Interviewer: What is the target?

Designer: A helix-turn-helix domain protein from Gemmata. The site spans a proline-rich stretch near its N-terminus, parts of its helices and an acidic loop.

Interviewer: The target sequence is MARPATPMFPEPTAEEICSEGALSPDGAAEFTSLSRPEIDRAIARGEIEIFRYGRRVLIAKREAVRWLATYLEASRQNAGRI

The binder, a nanobody numbered sequentially along its chain, starts as QVQLQESGGGSVQPGGSLTLSCAASGYTYSILSTGWFRQAPGKENEGVAAITVYGGSTTYADSVKGRFTISRDNAKDTVYLRMNSLKPEDTAIYYCASLGLSLRTSRRLVYWGQGTQVTVSS

Modelled complex:
């Protein structure tokens, strides 16, 4: 059976996504034990979901966990590459 | 890398009830929402119901409102579709599908299960 175009799914609201807490980019760096520039690069590359409130950037804790897991997996796959 | 496994399909008489289950495994933190879709013979695939991973938002097709209820069990990474007052028109293969993020980006992808048959006949 051919799959049709992407069905309409509800997207979680920012309130739902941040229900377990949210971090600033500095907070995300602290939470993940990575540098602030590493977090900024992930944001710029579209690897980590963010929300903007005015000039502030928020990262849900659930998203930080998701991203960190994929970051660590990528680092393992690149281990030993020169 | 999210795998979805449907269960709970079967045959019932009109007016009967069934509950479908969709169990997710793999990188389930990537999931944003999960829904049920169905395809009857000779018909286009249609959305039935969907729920966000947090449970705060649901959608239903007009044809099933008041008869079907979507819910999730956070502890089991499982989404349920309780189908009451079933009609012959509900006969279809029901597919679970999830909207999620790719492993290394915030791009949206859709993951599909294999489908489970629901048959409602006299």
């Amino acid at each position: 059976m051919a799959r049709p175009a992407t069905p309409m799914f509800p997207e979680p609201t920012a309130e739902e996504i941040c229900s377990e807490g949210a971090l600033s980019p500095d907070g995300a760096a602290e939470f993940t034990s990575l540098s602030r520039p590493e977090i900024d690069r992930a944001i710029a590359r579209g690897e980590i979901e963010i929300f903007r409130y005015g000039r502030r950037v928020l990262i849900a804790k659930r998203e930080a966990v998701r991203w960190l897991a994929t970051y660590l997996e990528a680092s393992r796959q690149n281990a030993g590459r020169i | 890398q999210v795998q979805l496994q449907e269960s709970g399909g079967g045959s019932v008489q009109p007016g009967g009830s069934l509950t479908l289950s969709c169990a997710a495994s793999g990188y389930t933190y990537s999931i944003l929402s999960t829904g049920w879709f169905r395809q009857a013979p000779g018909k286009e695939n249609e959305g039935v119901a969907a729920i966000t991973v947090y449970g705060g938002s649901t959608t239903y097709a007009d044809s099933v409102k008041g008869r079907f209820t979507i819910s999730r069990d956070n502890a089991k990474d499982t989404v349920y579709l309780r189908m009451n007052s079933l009609k012959p028109e509900d006969t279809a293969i029901y597919y679970c599908a999830s909207l999620g993020l790719s492993l290394r980006t915030s791009r949206r992808l859709v993951y599909w299960g294999q489908g489970t048959q629901v048959t409602v006949s006299s």

How certain is what follows?

Designer: Structures and binding effects alike are computed, not measured, and may be mistaken. Each step is compared with the template, the best design so far.

Interviewer: What happens with S33V + T52M?

Designer: The binder's S33, in CDR1, hydrogen-bonds to the backbone of target P10. T52, in CDR2, rests on target P10 and P12 and hydrogen-bonds to E16. Predicted binding is weaker, with no reliable pose. Losing both hydroxyls may matter, but their effects can't be separated.

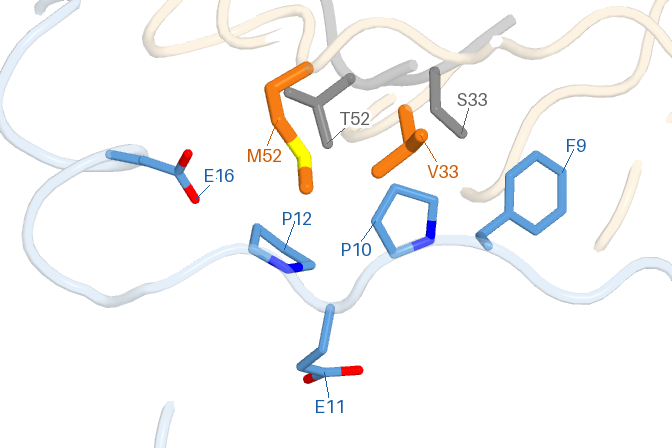
S33V + T52M near target P10, P12 and E16, with old side chains gray, new ones orange and target residues blue. Only one of the repeated predictions is pictured each time, with dashes for its possible hydrogen bonds; the text counts only contacts that most of the models share.

Interviewer: And S33L alone?

Designer: This replaces the same serine against target P10, and is predicted to weaken binding. No dependable pose emerges. Leucine is bulkier and can't supply that hydrogen bond, so a small polar residue probably suits the spot.

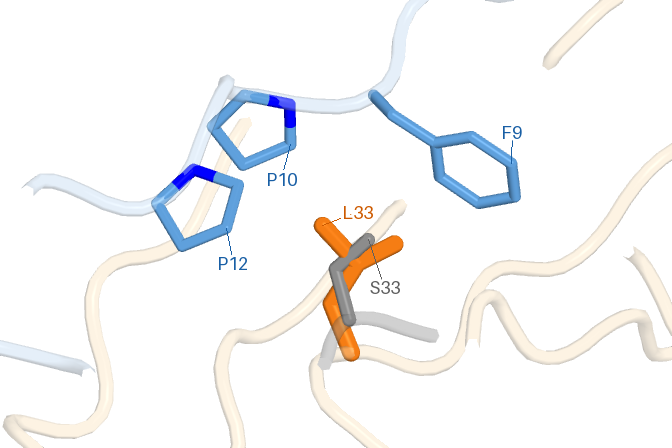
S33L beside target F9, P10 and P12.

Interviewer: What about Y29D?

Designer: Y29, in CDR1, lies against target R62, V65 and R66. The variant is predicted to bind more weakly, and its placement is uncertain. Nearby arginines evidently don't guarantee that an acid helps, perhaps because the wider site is rich in glutamates.

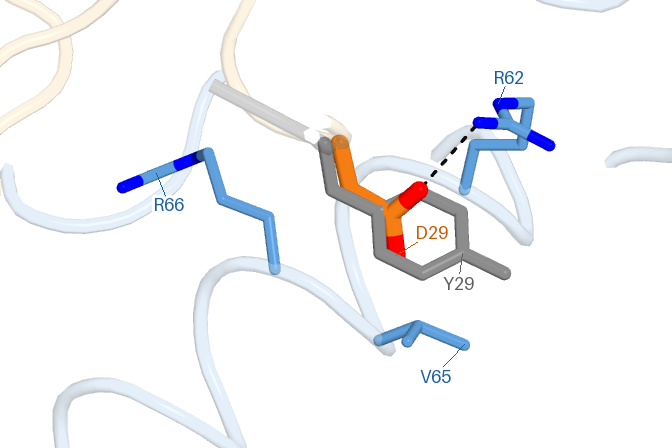
Y29D with target R62, V65 and R66.

Interviewer: What does Y54F do?

Designer: Y54, in CDR2, contacts target P12, E16, I17 and R62, hydrogen-bonding to the arginine. Predicted binding is much stronger, and this becomes the template. F54 sits against E16, I17, E20 and R62. The backbones of F54 and G55 now hydrogen-bond to E16, and binder T52 reaches target E11. Removing the hydroxyl may let the loop settle around E16.

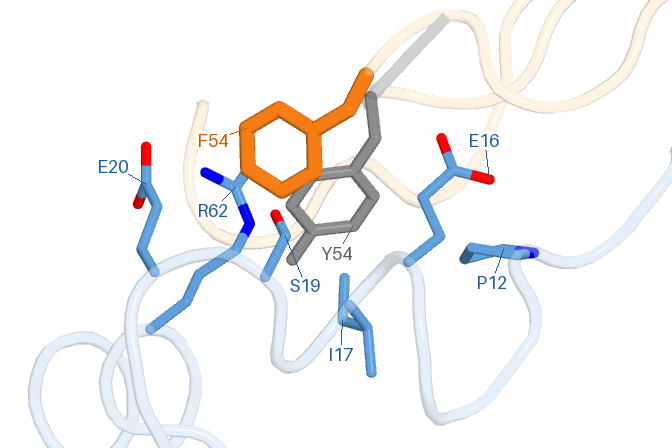
Y54F among target P12, E16, I17, E20 and R62.

Interviewer: And next door, G55S?

Designer: G55 provides one of those backbone bonds to target E16. The mutation is predicted to weaken binding greatly, leaving no trustworthy pose. Glycine allows backbone angles that other residues resist, and this turn may need them.

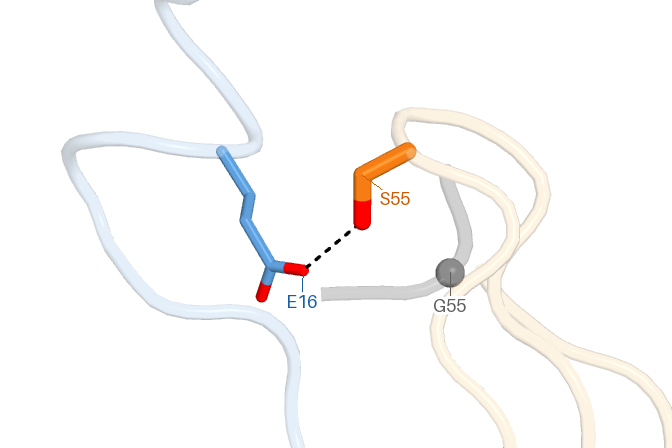
G55S near target E16.

Interviewer: How does L101F fare?

Designer: L101, in CDR3, leans on target R66. Predicted binding is far weaker, and the complex is unresolved. Aromatic rings can stack on arginine, but this one may not fit leucine's space.

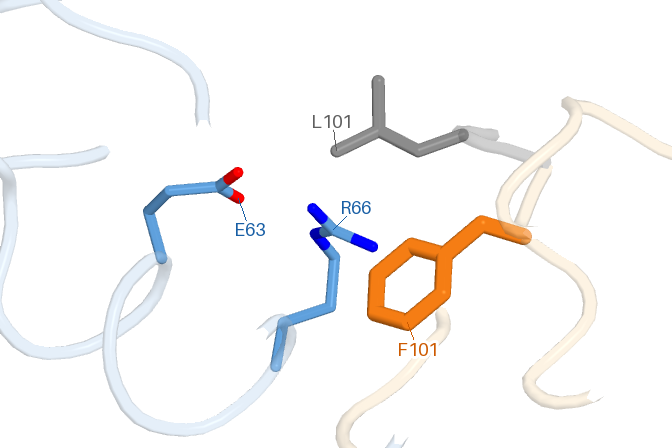
L101F with target E63 and R66.

Interviewer: What about L32M?

Designer: L32, in CDR1, sits against target P12. This variant is predicted to bind much more weakly, without a convincing pose. Both residues are hydrophobic, so leucine's branched shape may be what counts.

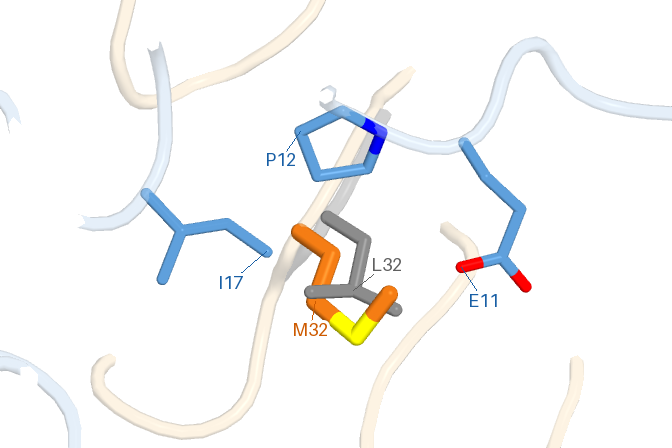
L32M near target E11, P12 and I17.

Interviewer: And V53M?

Designer: V53, in CDR2, only grazes target P12, E16, I17 and R62. Predicted binding is much weaker. M53 makes no lasting contact. Binder F54 gains contact with P12 and S57 bonds to E16, but the backbone bonds from T28 to R62 and F54 to E16 disappear, as does T52's contact with E11. Valine probably helps position its neighbours.

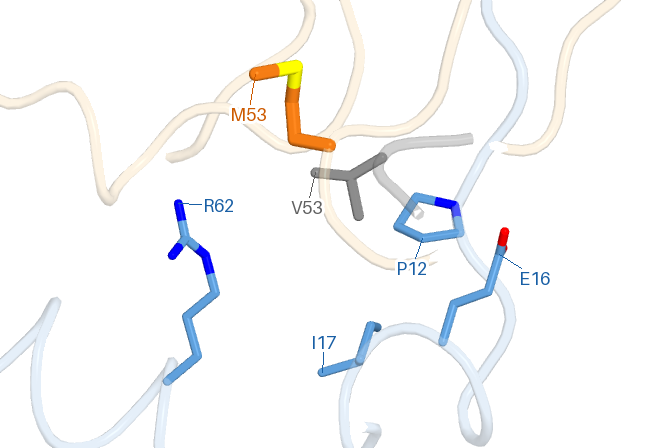
V53M with target P12, E16, I17 and R62.

Interviewer: What comes of T52V?

Designer: T52 touches target P10, E11 and P12 and hydrogen-bonds to E16. The swap is predicted to weaken binding sharply, and no credible pose forms. Valine has nearly threonine's shape but lacks its hydroxyl, which points to the E16 bond as important.

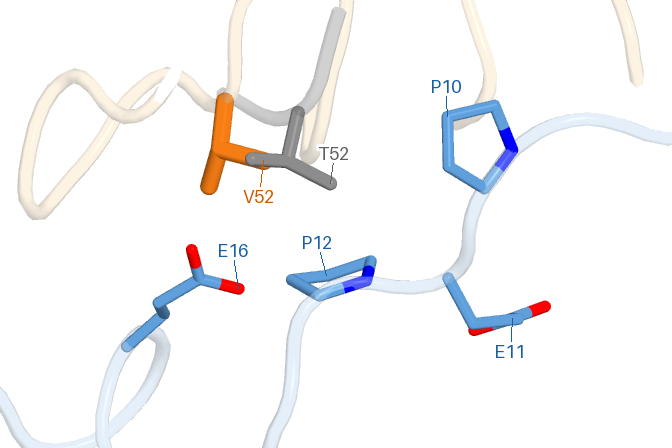
T52V beside target P10, E11, P12 and E16.

Interviewer: How about V53F + R108K?

Designer: V53 makes those light contacts around target E16, while R108, in CDR3, forms salt bridges with target E11 and E49. Together they are predicted to bind far more weakly, with no settled pose. The ring might distort CDR2, or lysine might bridge the glutamates poorly; either could be responsible.

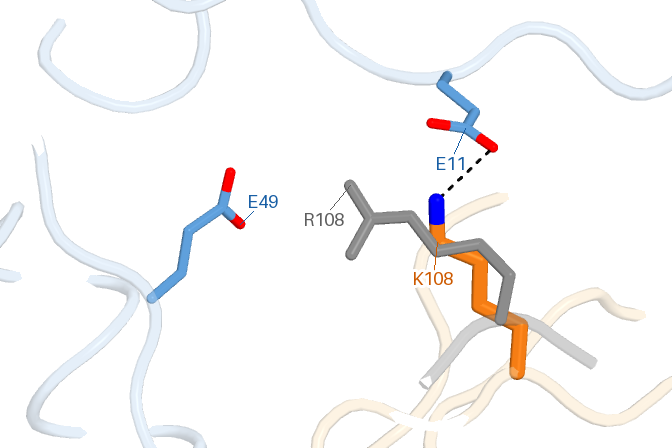
R108K with target E11 and E49.

Interviewer: And L99F + R104H?

Designer: Both are in CDR3. L99 rests on target F9 and E11, and R104 brushes target E47, T70 and A74. Predicted binding is much weaker, and the pose is unreliable. Crowding near F9 and lost positive charge near E47 are both plausible, but neither is isolated.

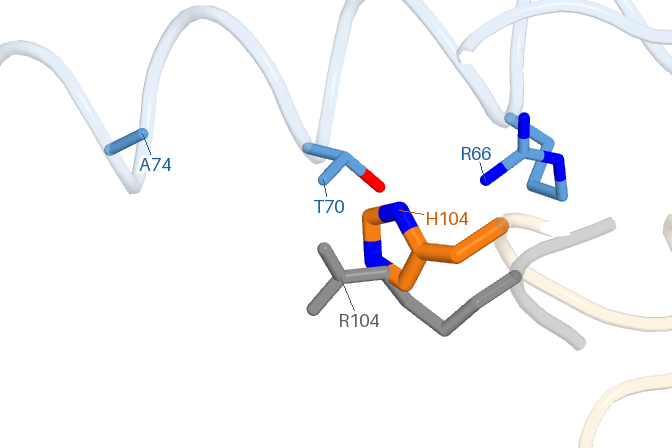
R104H near target R66, T70 and A74.

Interviewer: What does S102L do?

Designer: S102, in CDR3, hydrogen-bonds through its backbone to target R66. The mutation is predicted to weaken binding considerably, with no firm pose. Leucine could make the same backbone bond, so the contacts don't explain this.

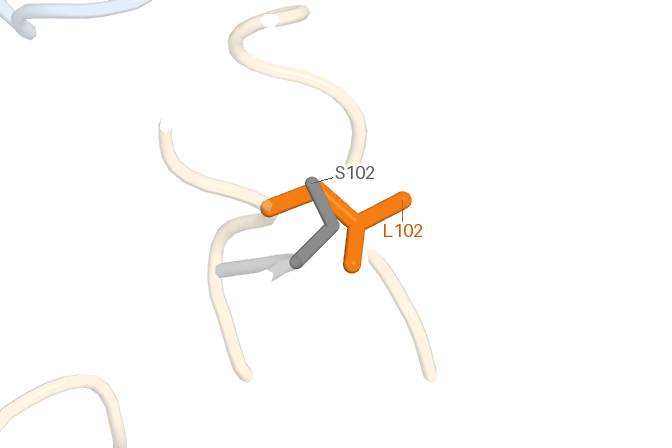
S102L laid onto the template's pose, with no target residue close enough to draw.

Interviewer: What about Y29N + G56F?

Designer: Y29 lies against target R62, V65 and R66, and the backbone of G56, in CDR2, bonds to target E16. Predicted binding is stronger, so both join the template. N29 hydrogen-bonds to R62 and still touches R62 and R66. F56 keeps the backbone bond and adds contact with E16, though binder T52 loses E11. A neutral amide may suit position 29 better than aspartate did, and the ring may add useful surface, but the credit can't be divided.

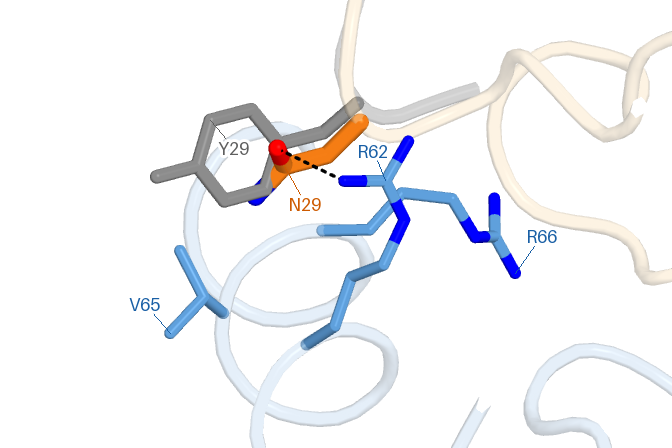
Y29N with target R62, V65 and R66.

Interviewer: And S33F + G35S?

Designer: In CDR1, S33 bonds to the backbone of target P10, and G35 just reaches target F9. This pair is predicted to bind much more weakly, and its placement is doubtful. That fits the earlier replacements of S33, although G35S could contribute.

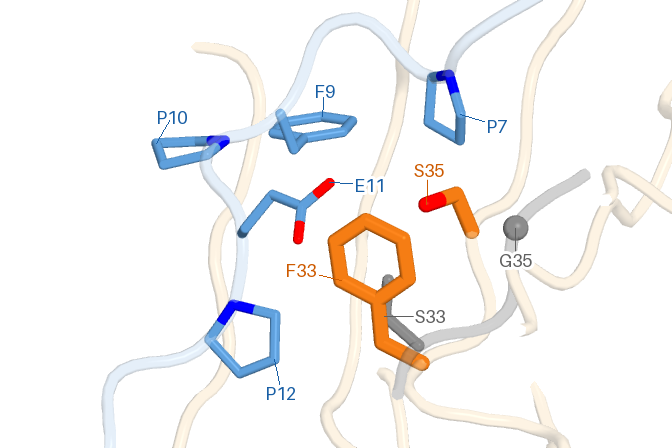
S33F + G35S along target P7, F9, P10, E11 and P12.

Interviewer: How does V110I fare?

Designer: V110, in CDR3, touches target F9. Predicted binding is essentially unchanged, so the template stays. I110 also touches F9, while the backbone bond from binder G113 to target R3 is lost. The extra carbon seems tolerated without helping.

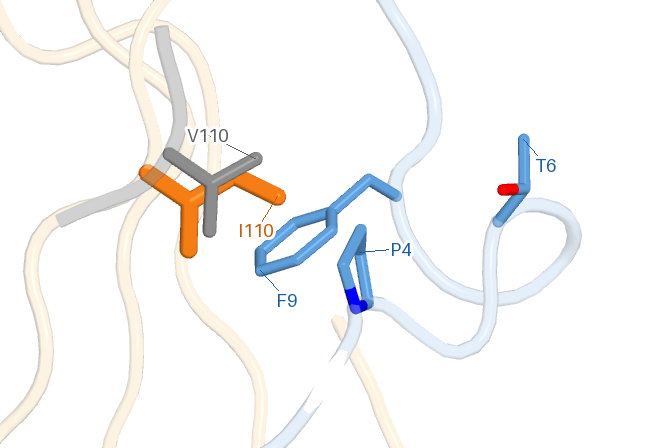
V110I near target P4, T6 and F9.

Interviewer: What happens with T52S + S106T?

Designer: T52 rests on target P10 and P12 and bonds to E16. S106, in CDR3, hydrogen-bonds to the backbone of target G46 and touches E49. The pair is predicted to strengthen binding and is carried forward. S52 gives up the proline contacts but keeps the E16 bond, consistent with the hydroxyl mattering. T106 retains serine's contacts and adds I48, perhaps through its methyl group. Elsewhere, binder N29 switches to R62's backbone, F37 trades target P7 for M8, and A50 trades P10 for F9. Neither mutation can claim the gain alone.

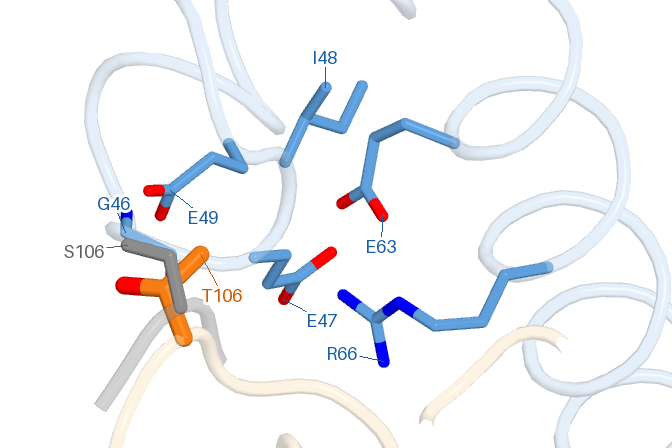
S106T with target G46, E47, I48 and E49.

Interviewer: Which design is best overall?

Designer: The one carrying Y29N + T52S + Y54F + G56F + S106T. Its modelled interface is confident, and it is predicted to bind far more tightly than the start.

Its sequence is QVQLQESGGGSVQPGGSLTLSCAASGYTNSILSTGWFRQAPGKENEGVAAISVFGFSTTYADSVKGRFTISRDNAKDTVYLRMNSLKPEDTAIYYCASLGLSLRTTRRLVYWGQGTQVTVSS

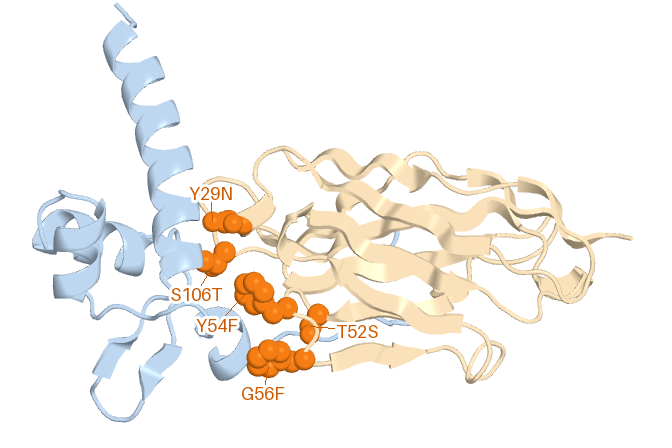
The final complex, with the target pale blue, the binder pale orange and side chains differing from the start as orange spheres.

Interviewer: So what does this target want from a binder?

Designer: The predictions favor a CDR2 that surrounds target E16 with hydrogen bonds, from a hydroxyl at binder position 52 and the backbone of 53 through 56. They favor valine at 53, glycine at 55 and, most clearly, phenylalanine over tyrosine at 54.

Along target F9 to P12, they favor a small polar S33 and the hydrophobic L32, L99 and V110. Target R62 and R66 are met by binder N29, L101 and backbone bonds, including S102's. Binder T106 holds the G46 loop, while R104 and R108 pair with target glutamates. N29, S52, F56 and T106 have support only as parts of pairs.

The predictions argue against extra bulk at 33, 53, 55, 101 or 102, methionine at 32, aspartate at 29, and losing the hydroxyl at 52.